# Shaping a nanobody against an Acinetobacter oxidoreductase

The target is an SgcJ/EcaC family oxidoreductase from Acinetobacter, or possibly one domain of it: MAKATVPEQIPYLFQTAWNEHDIAGFASLFCKDASFVNRFGHYVKGIKEIVALHRPIHETIYRDSTLQNEIIELSPITDEVVIIHFWSRLTAGLAHPAGVHQVDTLILAVLCKQNGSWLIRALENVTLTNPRTGEAILRDN

The starting binder is a nanobody of 113 residues: QVQLQESGGGLVQAGGSLRLSCAASGNTYILYLMGWYRQAPGKEREFVAAIYSNGDTYYADSVKGRFTISRDNAKNTVYLQMNSLKPEDTAVYYCASLEFNYWGQGTQVTVSS

Numbering runs sequentially along each chain, not by an antibody scheme, and every change names a binder residue. At the start, CDR1 and CDR3 meet the target's Phe40 and His42, CDR3 also reaches its Pro56, Ile61 and Tyr62, and CDR2 rests on its loop at Pro97 and Ala98. All structures and effects here are computed, and none was measured in a lab.

## 1. Neighbors in CDR3

The binder's Phe100 lies against the target's Phe40 and His42, and its Asn101 against target Pro56. What does Phe100Asn/Asn101Gly do?

The pair is expected to help greatly, and this design becomes the current lead. Asn100 hydrogen-bonds to target Asn38, while Gly101 only grazes target Pro56 and Ile57. The binder's Gln1 and Ile30 now reach target His42, and its Trp103 meets target Thr60. Smaller side chains may let the nanobody settle closer, though neither change can be credited alone.

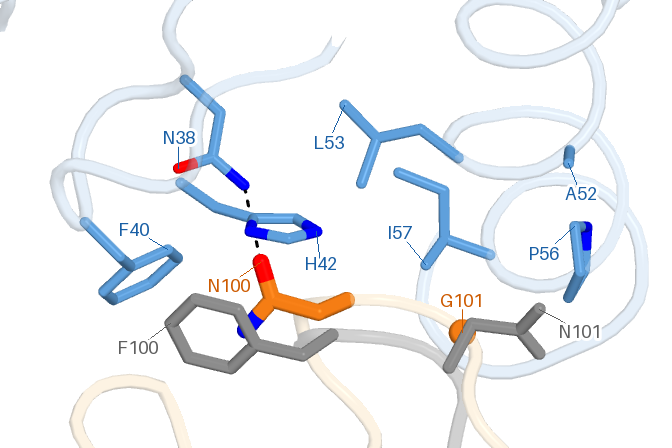
Phe100Asn/Asn101Gly near target Asn38, Phe40, His42 and Pro56, with old side chains gray, new ones orange and target residues blue. Throughout, dashed lines are the polar contacts of just the one model drawn; the text counts only contacts that most of the models share.

## 2. Positions 32 and 101

Binder Tyr32 rests on target Phe40, and Gly101 skims the target helix at Pro56 and Ile57. How does Tyr32Trp/Gly101Leu fare?

It is expected to hurt badly, and no reliable binding arrangement emerges. Both side chains grow, so crowding at either spot is plausible.

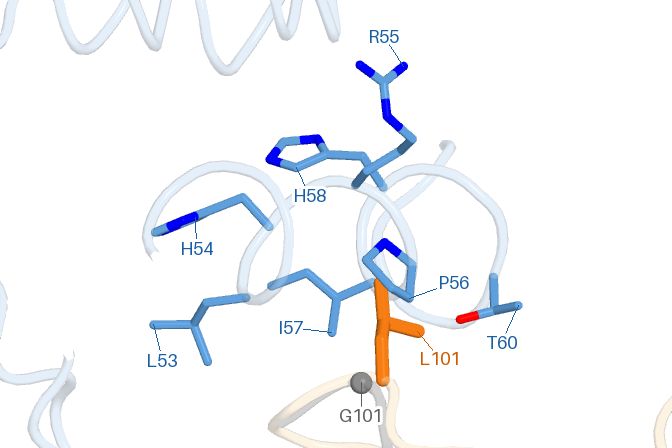
Gly101Leu laid onto the earlier pose, beside target Leu53, Pro56 and Ile57.

## 3. Across the three loops

Binder Ile30 touches target His42, Tyr58 covers target Pro97 and Ala98, and Tyr102 both contacts and hydrogen-bonds to target His42. What follows from Ile30Asn/Tyr58Trp/Tyr102Phe?

This trio is expected to help and becomes the current lead. Asn30 and Trp58 hydrogen-bond to the target backbone at Phe40 and Pro97, respectively. Phe102 gives up its hydrogen bond but nestles against target His42 and Leu53. Binder Tyr29 also engages target Gly41 and His42, while some contacts from binder Gln1, Tyr52 and Glu99 lapse. The added backbone bonds and nonpolar packing probably outweigh those losses.

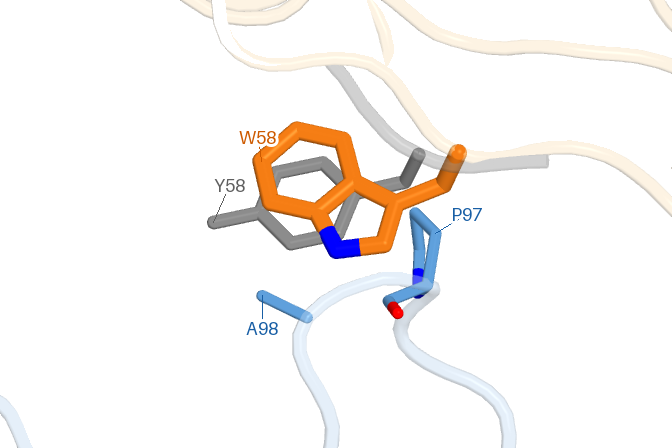
Tyr58Trp beside target Pro97 and Ala98.

## 4. Positions 29, 50 and 102

Binder Tyr29 lies along target Gly41 and His42, Ala50 touches target Pro97, and Phe102 meets target His42 and Leu53. Where does Tyr29Ser/Ala50Gly/Phe102Thr take us?

The changes are expected to hurt severely, leaving no dependable pose. Removing two rings and a methyl group likely strips away too much packing surface.

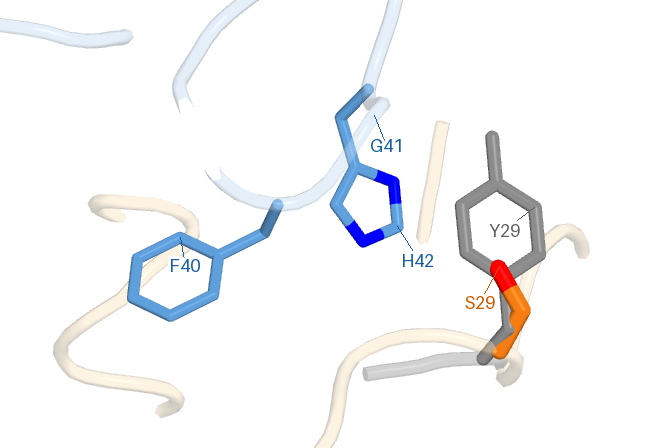
Tyr29Ser laid onto the earlier pose, near target Phe40, Gly41 and His42.

## 5. Positions 100 and 101

Binder Asn100 bonds to target Asn38 and touches Phe40, while Gly101 brushes the target helix. What about Asn100Phe/Gly101Asp?

Expect this to hurt a great deal: the complex cannot be placed with confidence. Phenylalanine cannot make the side-chain hydrogen bond, and aspartate may push a charge against a largely nonpolar patch.

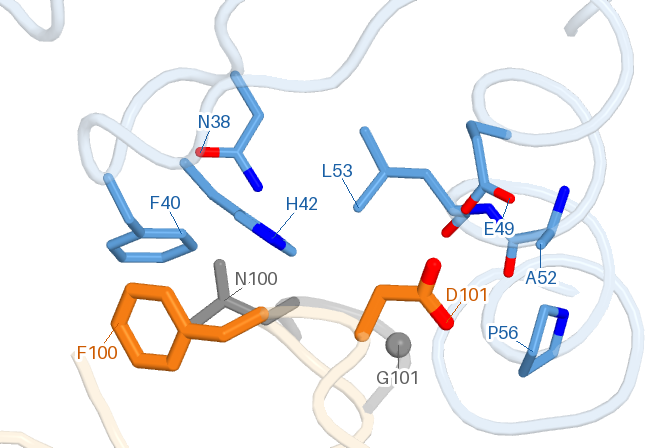
Asn100Phe/Gly101Asp near target Asn38, Phe40, Leu53 and Pro56.

## 6. Within CDR2

Binder Ala50 and Trp58 both touch target Pro97, with Trp58 also reaching Ala98. What happens with Ala50Tyr/Trp58Val?

The design is expected to hurt binding sharply. The nanobody shifts: Tyr50 lands on target Thr60, Val58 finds no lasting partner, and binder Tyr32 moves onto the target's Pro97 loop. Binder Tyr29 loses its hydrogen bonds to target Gly41 and His42, suggesting that reshaping one edge can dislodge another.

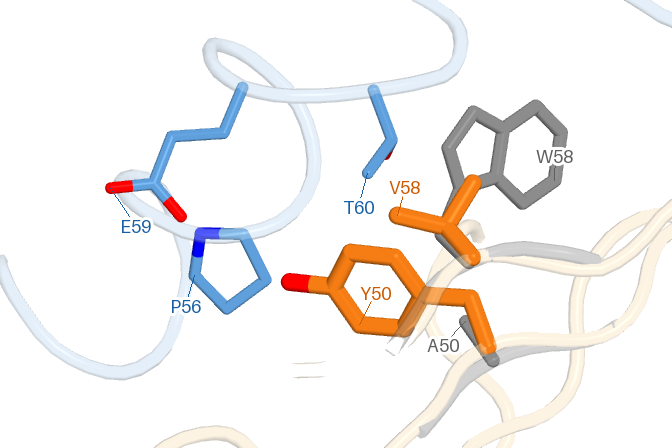
Ala50Tyr/Trp58Val near target Pro56, Glu59 and Thr60, with the old binder laid onto the new pose.

## 7. Neighbors in CDR1

Binder Tyr32 contacts target Phe40, and Leu33 contacts target Pro97. How does Tyr32Pro/Leu33Ile compare?

It is expected to hurt considerably. Pro32 still meets target Phe40, but Ile33 merely grazes target His96, and binder Asn100 loses its bond to target Asn38. Proline and a beta-branched neighbor both restrict the backbone, which may distort the loop.

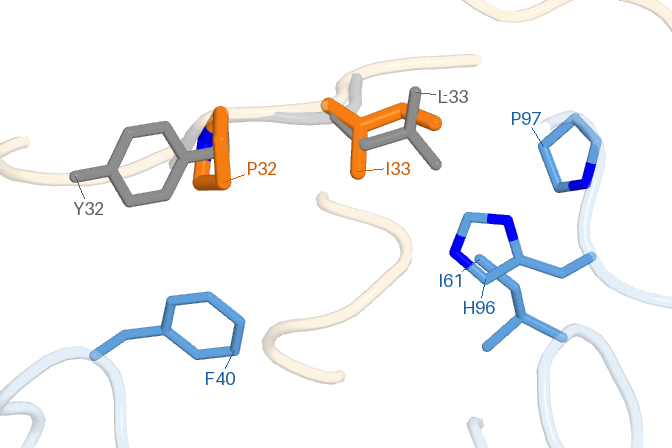
Tyr32Pro/Leu33Ile near target Phe40, Ile61, His96 and Pro97.

## 8. Positions 98 and 101

Binder Leu98 sits against target Ile61, and Gly101 lies beside the target helix. What is the effect of Leu98Tyr/Gly101Trp?

These changes are expected to hurt heavily, and no convincing pose remains. The rings probably need more room than is available. Leucine, aspartate and tryptophan at 101 have now each appeared in poor designs, though always alongside another change.

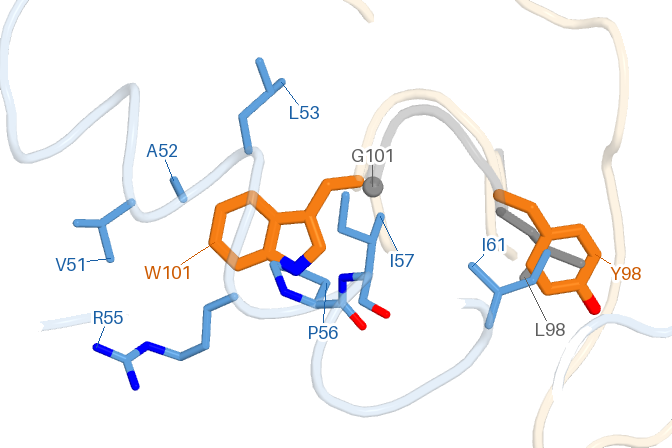
Leu98Tyr/Gly101Trp laid onto the earlier pose, near target Leu53, Pro56, Ile57 and Ile61.

## 9. Two leucines

Binder Leu33 touches target Pro97, and Leu98 touches target Ile61. What comes of Leu33Phe/Leu98Phe?

The pair is expected to hurt greatly, with the binder's placement left uncertain. Phenylalanine is nonpolar like leucine, so its size and flat shape are the likelier problem.

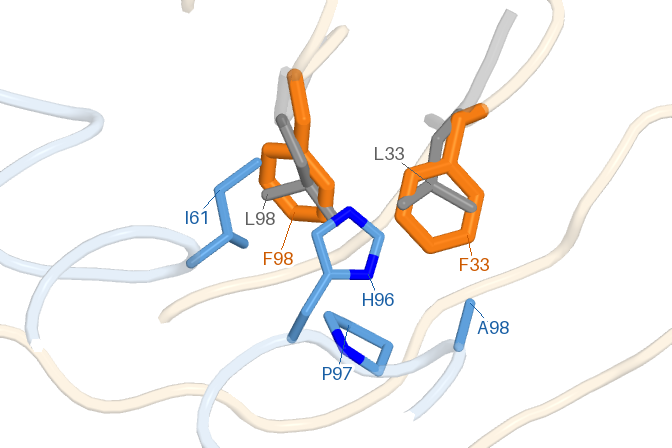
Leu33Phe/Leu98Phe near target Ile61, His96, Pro97 and Ala98.

## 10. Positions 29 and 100

Binder Tyr29 packs and hydrogen-bonds along target Gly41 and His42, while Asn100 bonds to target Asn38. What would Tyr29Glu/Asn100Leu do?

It is expected to hurt badly, and no trustworthy complex forms. Leucine is close to asparagine in size but lacks its amide, and glutamate offers no ring. Either loss could matter.

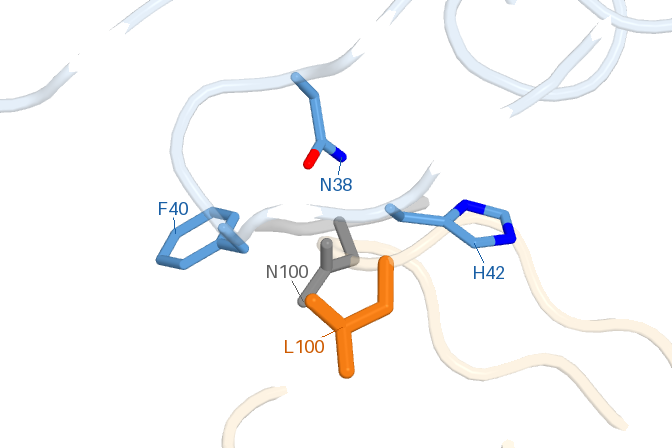
Asn100Leu near target Asn38, Phe40 and His42.

## 11. Positions 29 and 98

Binder Tyr29 covers target Gly41 and His42, and Leu98 meets target Ile61. How about Tyr29Leu/Leu98Phe?

This exchange is expected to hurt severely, with no settled pose. Both positions remain able to make nonpolar contacts, which suggests that shape matters too.

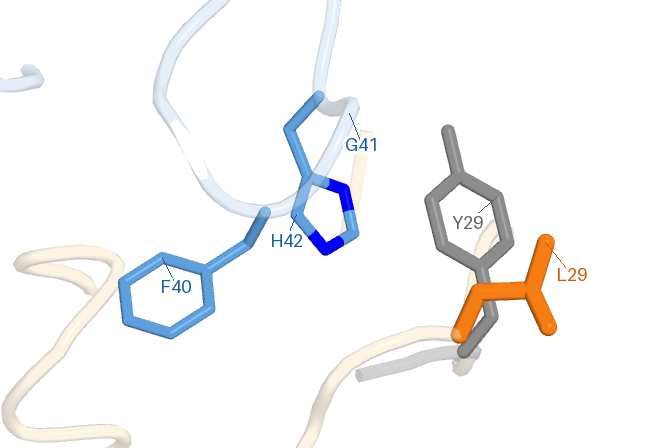
Tyr29Leu laid onto the earlier pose, beside target Phe40, Gly41 and His42.

## 12. Positions 29 and 58

Binder Tyr29 rests on target Gly41 and His42, and Trp58 on target Pro97 and Ala98. What does Tyr29Thr/Trp58Val bring?

It too is expected to hurt substantially. Thr29 keeps only the backbone hydrogen bond to target His42, and Val58 only the contact with target Pro97. Binder Asn100 gains target His42, but Leu33 loses target Pro97. The short side chains probably cover too little surface.

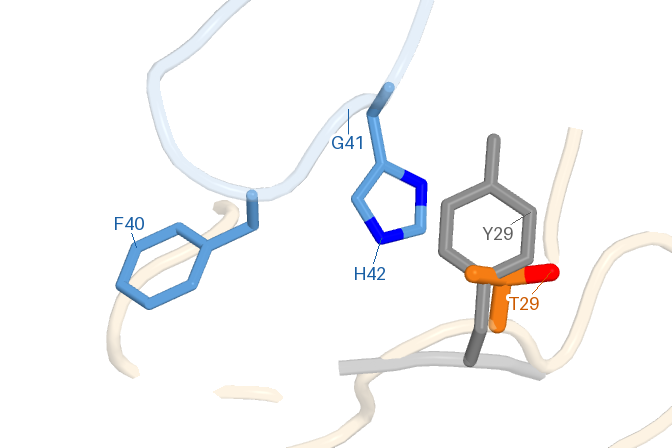
Tyr29Thr near target Phe40, Gly41 and His42.

## 13. Positions 29 and 99

Binder Tyr29 hydrogen-bonds to the backbone of target Gly41. Binder Glu99 forms a salt bridge with target Arg39, touches Phe40 and Tyr62, and hydrogen-bonds to Tyr62 and His96. What is the result of Tyr29Phe/Glu99Asp?

The pair is expected to help, and it becomes the current lead. Phe29 loses the Gly41 bond but keeps the packing and its backbone bond to target His42. Asp99 retains only target Phe40, and binder Leu33 leaves target Pro97. These losses do not explain the gain, but they suggest that the ring at 29 matters more than its hydroxyl.

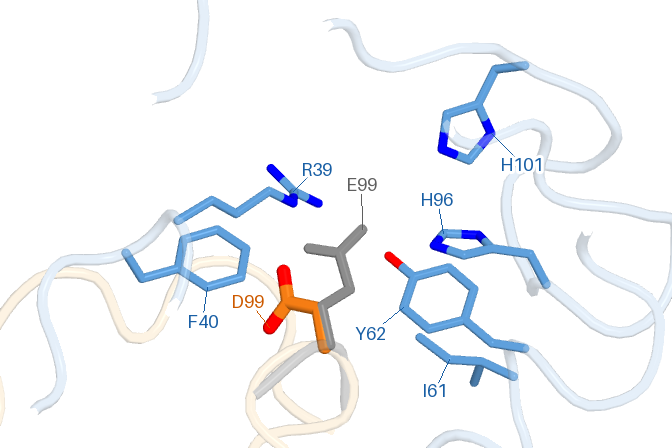
Glu99Asp among target Arg39, Phe40, Tyr62 and His96.

## 14. A ring and an acid

Binder Phe29 lies on target Gly41 and His42, and Asp99 on target Phe40. What happens with Phe29Leu/Asp99Ser?

This is expected to hurt greatly, and the prediction finds no firm placement. Every design lacking a ring at 29 has fared poorly, though losing the acid at 99 may contribute here.

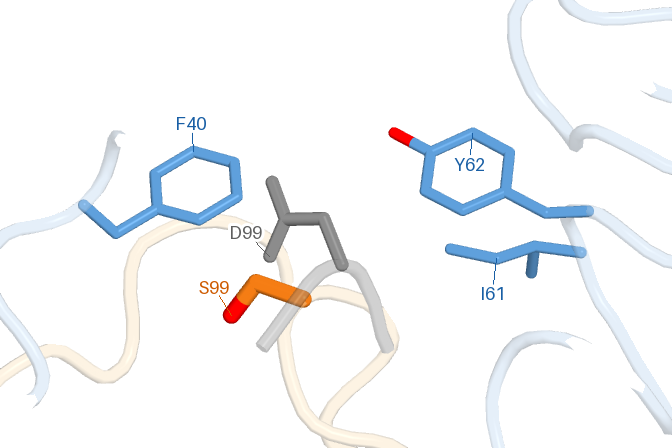
Asp99Ser near target Phe40, Ile61 and Tyr62.

## 15. Both ends of CDR3

Binder Leu98 contacts target Ile61, and Phe102 contacts target His42 and Leu53. How does Leu98Phe/Phe102Arg fare?

The changes are expected to hurt markedly. The pose moves, with Phe98 reaching target Thr60 and Pro97, and Arg102 holding no steady contact. Binder Tyr52 gains target Phe40, but Phe29 and Asn30 lose their hydrogen bonds and Ala50 leaves target Pro97. Extra bulk at 98, or a charge facing target Leu53, could be responsible.

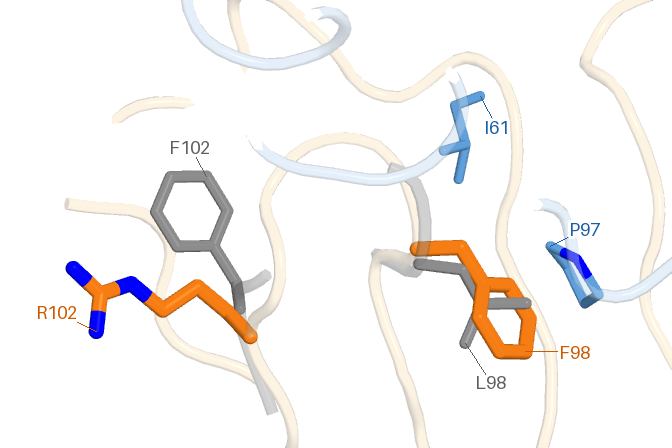
Leu98Phe/Phe102Arg near target Ile61 and Pro97, with the old binder laid onto the new pose.

## What this target wants

Design 13 is the best overall, with a confidently predicted interface and a large expected improvement over the start. It carries Tyr29Phe/Ile30Asn/Tyr58Trp/Glu99Asp/Phe100Asn/Asn101Gly/Tyr102Phe.

Its sequence is: QVQLQESGGGLVQAGGSLRLSCAASGNTFNLYLMGWYRQAPGKEREFVAAIYSNGDTWYADSVKGRFTISRDNAKNTVYLQMNSLKPEDTAVYYCASLDNGFWGQGTQVTVSS

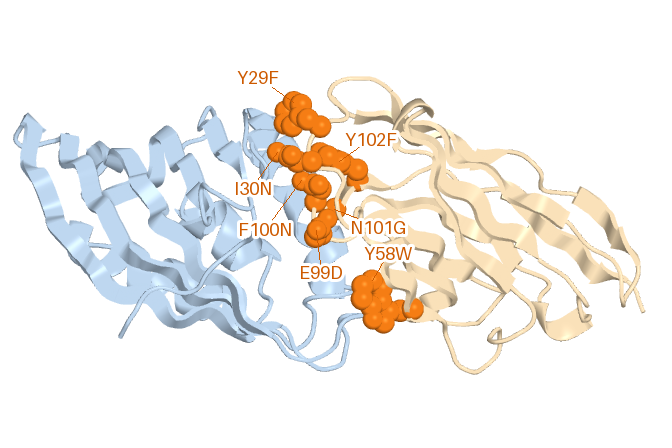
The whole final complex, with the target pale blue, the binder pale orange and side chains that differ from the start shown as orange spheres.

Around the target's Asn38 to His42, the predictions favor aromatic rings at binder positions 29, 32 and 102, with asparagines at 30 and 100 supplying hydrogen bonds. An acid at 99 is retained, though its salt bridge appears dispensable. On the target's Pro97 loop, they favor a broad Trp58 beside a small Ala50, supported by framework Phe47.

Along the target's helix and the loop after it, they favor glycine at binder position 101 and leucine at 98, against target Ile61. The binder's framework contributes here too: Tyr37 and Trp103 meet target Thr60, and Arg45 pairs with target Glu59.

The predictions disfavor losing the rings at binder positions 29, 58 or 102, adding bulk at 50, 98 or 101, and placing a nonpolar side chain at 100. Because every change came with others, these preferences are inferred from combinations.